# Tuning a minibinder against a cupin domain-containing protein

The target is a cupin domain-containing protein from Pseudomonadota, and the binder is a 79-residue minibinder.

Target sequence: MFNFFDINSIVSQFPDEAESTIVDVYLTDEPSASSRIFRVYYPIPRHYHETCEEHLYLLTGKVAFAIEDEAPRVLTAGQLVTFERNTVHAITEILESPAIFFTVDAPRRVPTDVVYVNPDDEKIRPFVTHLEATKGQRVAAGN

Starting binder: GEKSGFVPEYFLKELYLKALEVADEINELLDEDTPESKEKLREIAEKQIAEVNEELGEDIEASDDLINWFIRQAAYAKQ

Structure prediction before any mutation:
């Protein structure tokens, strides 16, 4: 199976406001890797993923991005950050909106694989709202 | 409230757990690959979505995308 996507068309579907920390769209979701586009609406608390590495490419906007105990770094459009499983990361501040990422998780991200360093952070607001994008162009292969 | 095309993560987490519970049945129906088994797959997904809606007090629509997402989670549980 292979897919062609119009990223600009997908990005245009993100709302201006959200109740969740991020809104995402799954582009692909296979056992070996999943890919998403997401918009960040609020700072993302310190968290990690137990089963996947993550590749985050900033498409637009500007954020303060923190990994482990390192001081936050400013991430601007066109920059990529990658990290292995069990790496604590956060977005401590949204410096320019909209902040929109392309991301790949390998192996694929499952919904239960978000671990907050401070468990109370899960209670602040829903982390993700999934936007069901049906407008991506897709060519299904006969296996 | 409900928003068309928006599914909260806490709903998907619960629905994902449901998919794991029925993964064997889903995979058997996927292997059959008949019009009848495809309809039964949709019925199972719709039932699980409805149960999660009731448990969480939500009214998320059982769209084709959410149904396909549910079936995919169950299918990948056996890989």
């Amino acid at each position: 199976m292979f897919n062609f996507f119009d990223i600009n068309s997908i990005v245009s579907q993100f709302p201006d406001e959200a109740e969740s920390t991020i809104v995402d769209v799954y582009l692909t979701d296979e056992p070996s890797a999943s890919s998403r586009i997401f918009r960040v609406y609020y700072p993302i608390p310190r968290h990690y993923h137990e089963t996947c590495e993550e590749h985050l490419y900033l498409l637009t906007g500007k954020v303060a991005f923190a990994i482990e105990d390192e001081a936050p770094r400013v991430l601007t459009a066109g920059q990529l950050v990658t990290f292995e499983r069990n790496t604590v990361h956060a977005i401590t501040e949204i410096l320019e909106s909209p902040a929109i990422f392309f991301t790949v998780d390998a192996p694929r991200r499952v919904p239960t694989d978000v671990v907050y360093v401070n468990p109370d952070d899960e209670k602040i607001r829903p982390f993700v709202t999934h936007l069901e994008a049906t407008k991506g162009q897709r060519v299904a292969a006969g296996n | 409230g409900e928003k068309s095309g928006f599914v909260p993560e806490y709903f998907l987490k619960e629905l994902y757990l449901k998919a794991l519970e029925v993964a064997d049945e889903i995979n058997e129906l996927l292997d059959e690959d008949t019009p009848e088994s495809k309809e039964k797959l949709r019925e199972i997904a719709e039932k699980q979505i409805a149960e999660v809606n009731e448990e969480l007090g939500e009214d998320i629509e059982a769209s084709d995308d959410l149904i396909n997402w549910f079936i995919r989670q169950a299918a990948y549980a056996k890989q």

All structures and binding effects described here are computed, and however reasonable they look, none has been measured.

The binder lays a short strand and its flanking residues along the target, with G5, V7 and E9 making backbone hydrogen bonds to target E132, H130 and V128. Between them, F6 rests against target P15, T129 and L131. On the binder's first helix, Y10 meets target P126, L12 meets target H130, K13 forms a salt bridge with target E122, and Y16 covers target V110, P111 and T112.

The binder's third helix supplies another set of contacts. W69 lies on target P111, R72 pairs with target D29, Q73 hydrogen-bonds to target R108, and Y76 sits against target E30, P31 and R108. Binder S63 and D65 both approach target E132.

Each mutant is made from the parent, the best design so far, and compared with it. Substitutions always refer to the binder.

## 1. V7→S + D65→L + R72→G

V7 pairs through its backbone with target H130, D65 sits near the like charge of target E132, and R72 forms a salt bridge with target D29. The calculation disfavors the mutant and finds no reliable pose. Losing the salt bridge and placing glycine in a helix could both hurt, but the three effects cannot be separated.

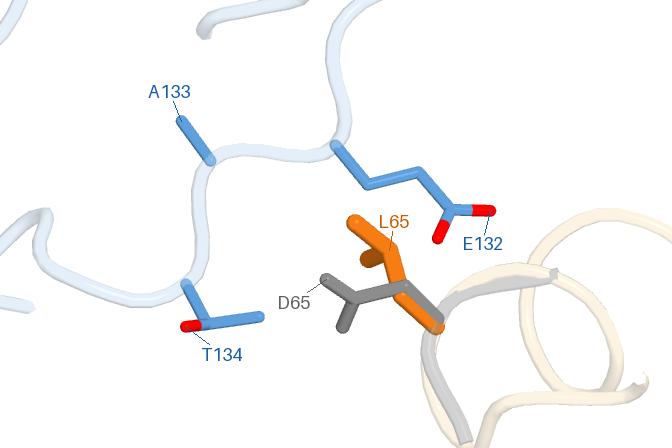
D65→L, laid onto the parent's pose, with the old side chain gray, the new one orange, and target E132, A133 and T134 blue. These views use one predicted model apiece and draw its polar contacts as dashes; the text follows the consensus of the predictions, so the two can differ.

## 2. L17→R

L17, on the first helix, only grazes target T112. The substitution is expected to enhance affinity greatly, and this mutant becomes the parent. Arginine makes no consistent target contact here, so the contacts do not explain the gain.

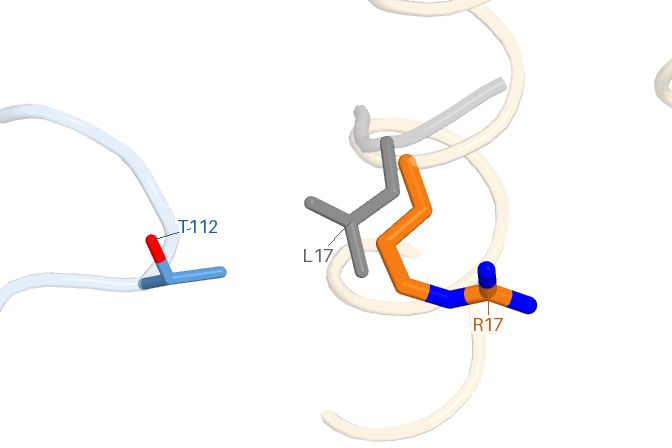
L17→R beside target T112.

## 3. G5→L

G5, in the loop before the binder's strand, now lightly touches target H130, L131 and E132. By the model, the mutant is far less likely to bind. No dependable pose emerges, perhaps because this spot needs glycine's small size or backbone freedom.

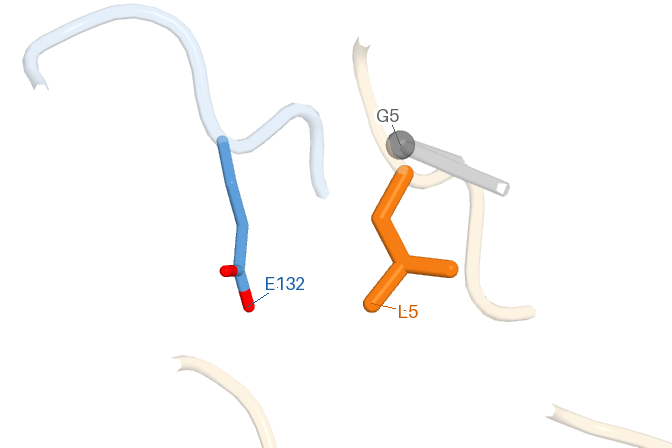
G5→L near target E132.

## 4. K13→M + L66→K + Y76→Q

K13 touches target T112 and pairs with E122, while L66 has no lasting contact. Y76 hydrogen-bonds to target E30 and the D29 backbone, and lies against P31 and R108. The modelled interface deteriorates sharply.

M13 keeps target T112 but loses the salt bridge, and K66 forms a new one with target E132. Q76 retains the bond to target D29 and adds one to R108, but leaves E30. The new polar contacts apparently cannot replace the original charge pair, the aromatic ring, or both.

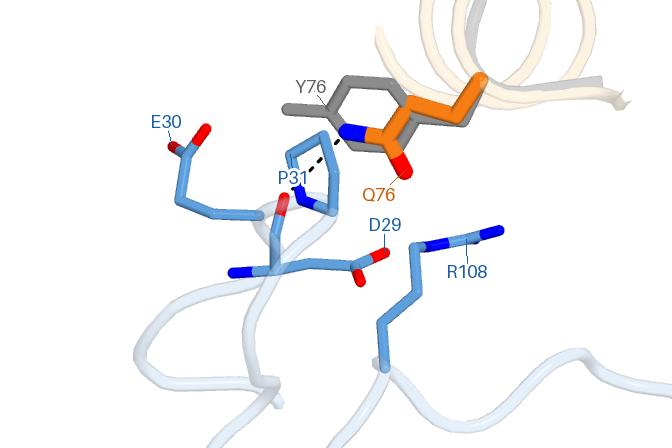
Y76→Q among target D29, E30, P31 and R108.

## 5. V7→I

In this parent, strand residue V7 just brushes target V128 and T129. Isoleucine is expected to reduce affinity. It pairs with the backbone of target H130 and rests on H130 and E132, but binder Y10 loses target P126. A local gain may come at the cost of fit elsewhere.

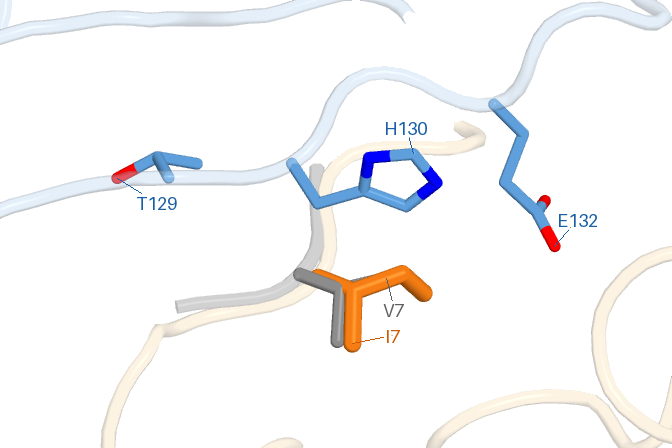
V7→I with target T129, H130 and E132.

## 6. E9→V

E9, early in the first helix, lies against target F127. The calculation strongly disfavors valine and cannot place the mutant with confidence. A short, β-branched side chain may suit the helix poorly, and it offers no hydrogen bonds.

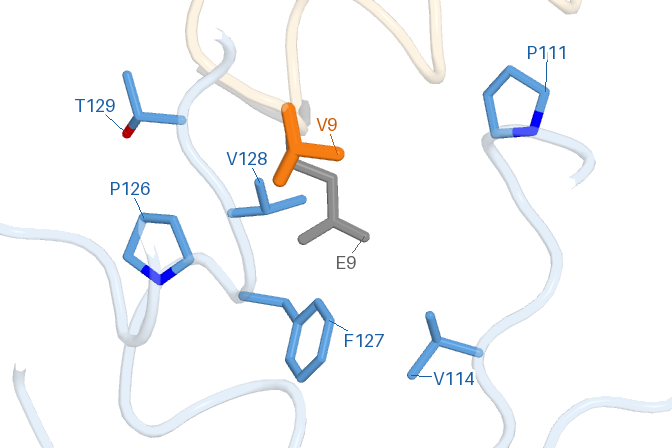
E9→V near target P126, F127, V128 and T129.

## 7. V7→R

The parent's V7 makes only glancing contact with target V128 and T129. With arginine, the modelled interface deteriorates markedly. R7 gains a backbone bond to target H130 and a salt bridge with E132, yet binder E9 and Y10 lose target F127 and P126. As with isoleucine, a larger residue seems to disturb the neighboring helix's contacts.

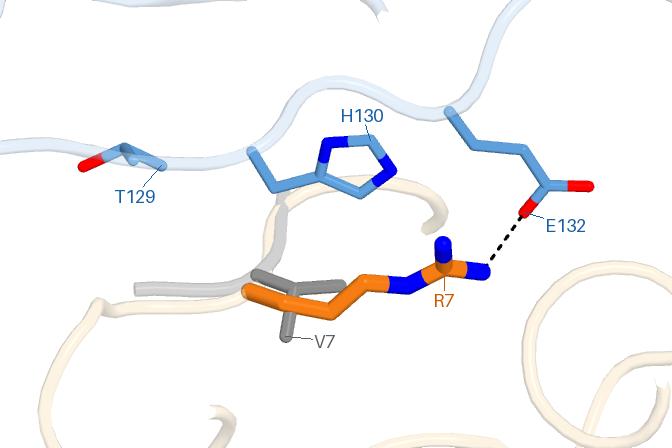
V7→R with target T129, H130 and E132.

## 8. L66→Y

L66, on the third helix, has no stable partner on the target. The mutant is less likely to bind, by the model. Tyrosine reaches target L131, so the contacts give no clear reason for the decline.

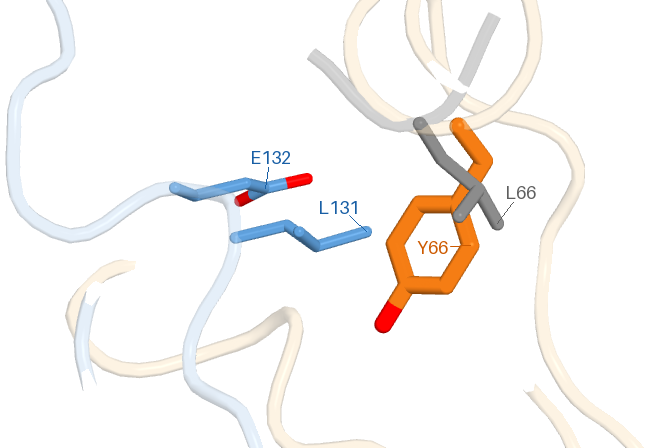
L66→Y beside target L131 and E132.

## 9. S63→E

S63, in the loop before the third helix, skims target E132. Glutamate is expected to reduce affinity substantially. It places a negative charge beside target E132, and repulsion probably shifts the binder. Binder V7, D65 and L66 gain contacts at target E132 or A133, while Y10 and K13 lose target P126 and T112.

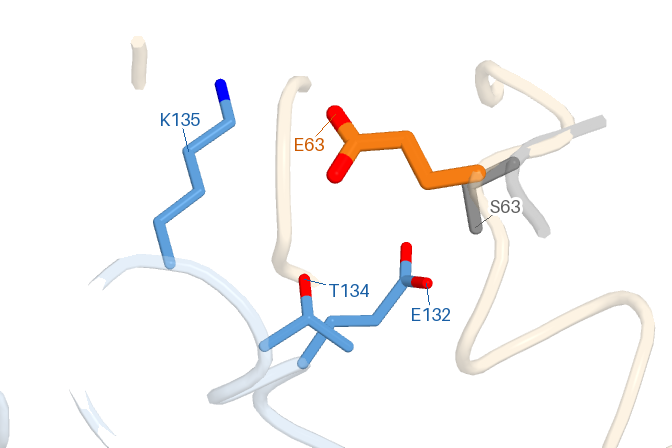
S63→E near target E132, T134 and K135.

## 10. S4→L + Q73→L + Q79→S

Loop residues S4 and Q79 lightly touch target E132 and P31, respectively, and Q73 hydrogen-bonds to target R108. This combination is heavily disfavored by the calculation, and its pose is uncertain. Leucine cannot keep the side-chain bond to target R108, a plausible cost, though the other substitutions may contribute.

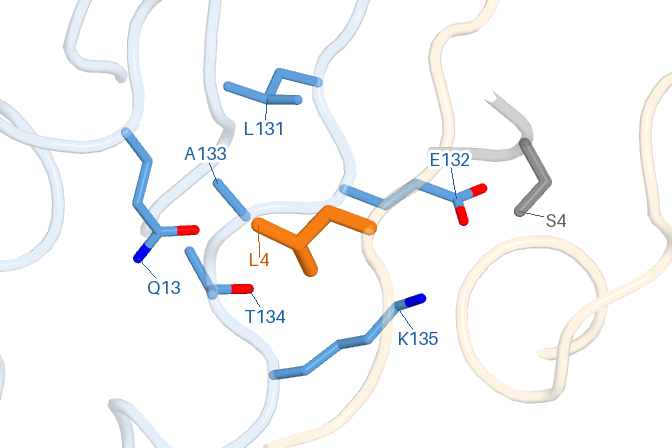
S4→L, laid onto the parent's pose, near target Q13 and L131 through K135.

## 11. E9→Q + D65→F + Y76→W

E9 rests on target F127, D65 abuts the acidic target E132, and Y76 contacts target D29, E30, P31 and R108. The modelled interface improves, and all three substitutions pass into the new parent.

Q9 hydrogen-bonds to target D24 and T129, pairs with the F127 backbone, and lies against F127 and V128. F65 covers target L131, E132 and K135. W76 spans the same patch as tyrosine without its hydrogen bonds, and binder R72 loses its salt bridge to target D29. Removing negative charges near target acids and adding aromatic surface probably help, but this mutant alone cannot divide the credit.

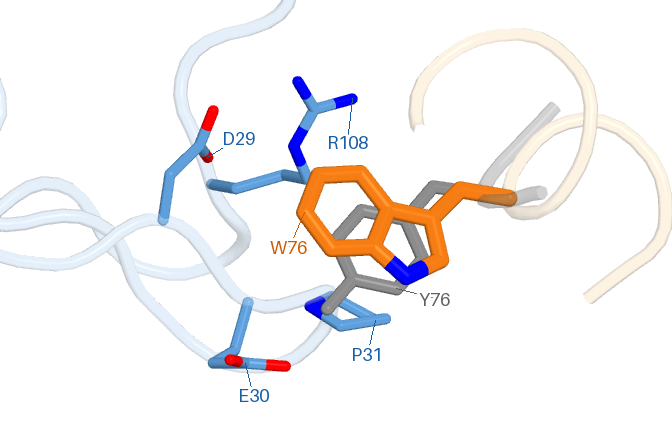
Y76→W against target D29, E30, P31 and R108.

## 12. G5→T + L12→V + Y16→V

G5 now pairs with the backbone of target L131, L12 touches target T129, and Y16 covers target P111 and T112. Binding becomes much less likely, by the model, and no convincing pose appears. All three replacements are β-branched, which could strain the loop and helix, and the valines also have less reach.

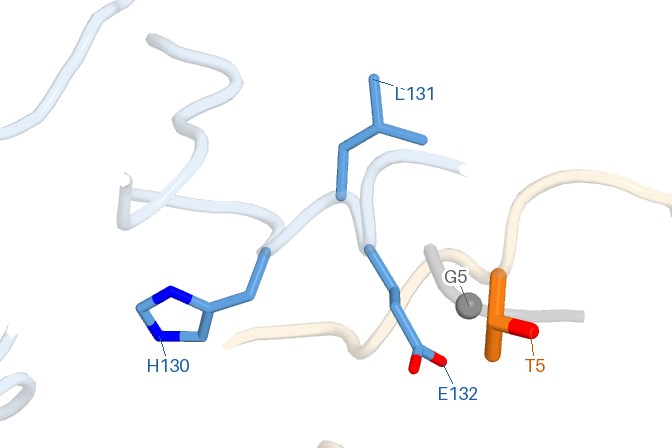
G5→T beside target H130, L131 and E132.

## 13. Q9→E

Q9 hydrogen-bonds to target D24, T129 and the F127 backbone. Restoring glutamate is expected to reduce affinity greatly.

E9 loses target D24 and T129, and its backbone pairs with target V128. Binder G5 likewise slips from target L131 to E132, and F6 from target V128 and H130 to T129 and L131. The pairing has moved by one residue. This reversion isolates the value of Q9 in this parent: a neutral amide can donate a hydrogen bond to target D24, whereas a carboxylate is probably repelled.

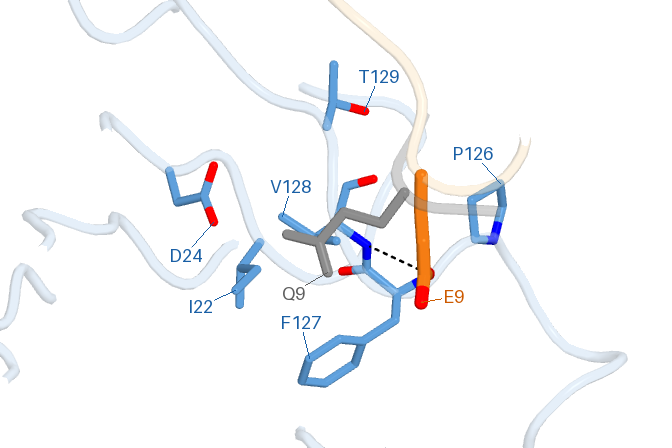
Q9→E with target D24, F127, V128 and T129.

## 14. L12→I

L12, on the first helix, leans on target T129. The calculation strongly disfavors isoleucine and yields no trustworthy pose. The two side chains are equal in size, so shape is the likely issue, with branching next to the backbone fitting poorly here.

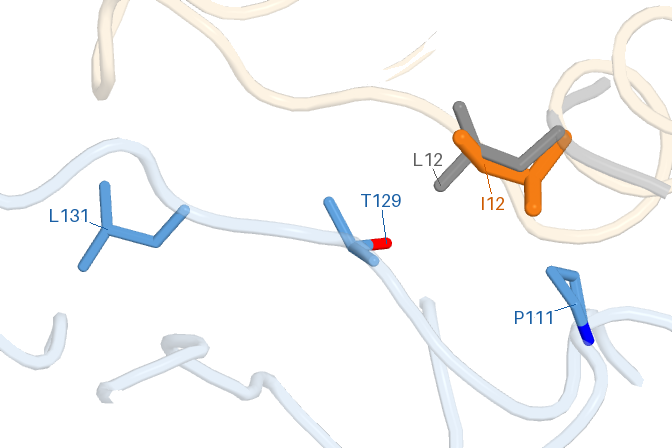
L12→I among target P111, T129 and L131.

## 15. K13→E + Y16→M + F65→H

K13 pairs with target E122 and touches T112, Y16 lies on target P111 and T112, and F65 covers target L131, E132 and K135. The model makes this mutant far less likely to bind and leaves its placement unresolved. Charge reversal opposite target E122 is a natural suspect, although both aromatic contacts change too.

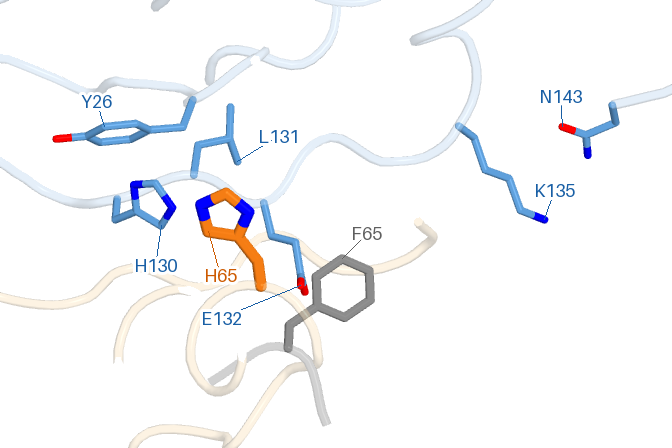
F65→H near target L131, E132 and K135.

## 16. F6→L

F6, on the binder's strand, nestles against target V23, V128 and H130. The modelled interface deteriorates severely. Leucine touches target T129 and L131 instead, suggesting that the broad ring is needed to fill its site and keep the strand aligned.

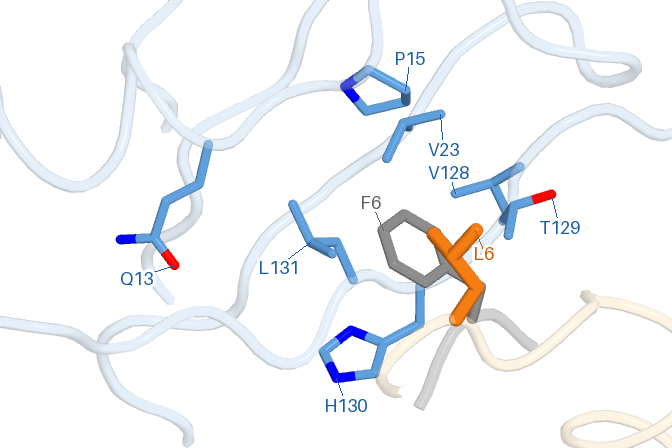
F6→L with target V23 and V128 through L131.

## 17. Q73→N

Q73 reaches from the third helix to hydrogen-bond with target R108. Asparagine is favored by the calculation, and the mutant becomes the parent. N73 bonds to the same partner, so the contacts alone do not account for the gain. A shorter side chain may give up less freedom in making that bond.

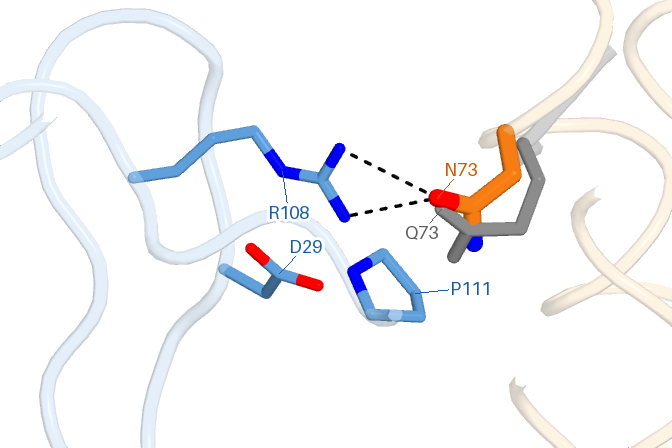
Q73→N near target D29, R108 and P111.

## 18. Q9→M

Q9 bonds to target D24 and T129 while resting on F127 and V128. Methionine is expected to reduce affinity steeply, and no well-defined pose results. It is similar in length but lacks the amide, which suggests that this position needs hydrogen bonding as well as neutrality.

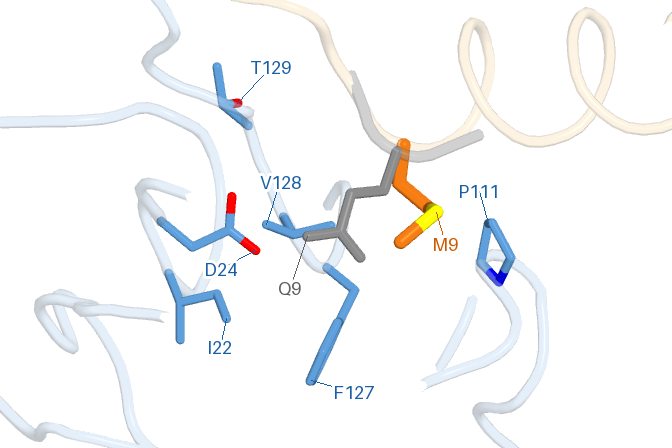
Q9→M with target D24, F127, V128 and T129.

## 19. Y16→H

Y16 lies across target loop residues V110, P111 and T112. By the model, the mutant is less likely to bind. Histidine keeps target P111 and T112 but loses V110, probably because its smaller, more polar ring covers the loop less well.

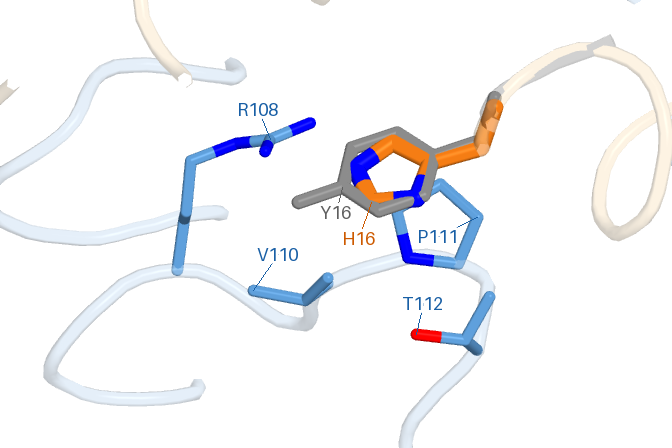
Y16→H against target V110, P111 and T112.

## The resulting design

The best design overall is mutant 17, which carries E9→Q + L17→R + D65→F + Q73→N + Y76→W. The calculation strongly favors it over the start and predicts its interface with confidence.

Final binder: GEKSGFVPQYFLKELYRKALEVADEINELLDEDTPESKEKLREIAEKQIAEVNEELGEDIEASDFLINWFIRNAAWAKQ

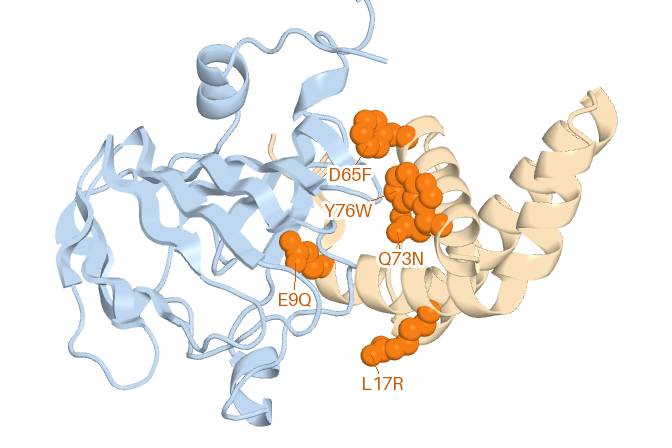
The final complex, with the target pale blue, the binder pale orange, and side chains that differ from the start as orange spheres.

## What this target wants from a binder

The predictions favor backbone pairing along the target's F127 to L131 stretch, with binder G5, V7 and Q9 facing target L131, T129 and F127. At position 9 they prefer a neutral amide that can bond to target D24 and T129. Around it, they favor glycine at 5, an aromatic ring at 6, a compact valine at 7 and leucine at 12, with Y10 kept on target P126.

Elsewhere, the favored design uses broad aromatic side chains: Y16 and W69 around target P111, F65 on target L131 and E132, and W76 across target D29, E30, P31 and R108. The gains from F65 and W76 are never tested separately. A positive K13 faces target E122, and a short amide at 73 meets target R108. Arginine at 17 is strongly favored and touches target T112 in the final model, though the reason for its benefit remains unclear.

The predictions argue against acidic side chains near target D24 or E132, smaller replacements for binder F6 and Y16, added bulk at 5 and 7, and β-branching at 9 and 12. They also favor keeping the whole interface seated over adding a local contact, since even mutants with a new salt bridge to target E132 fare much worse when other contacts are lost.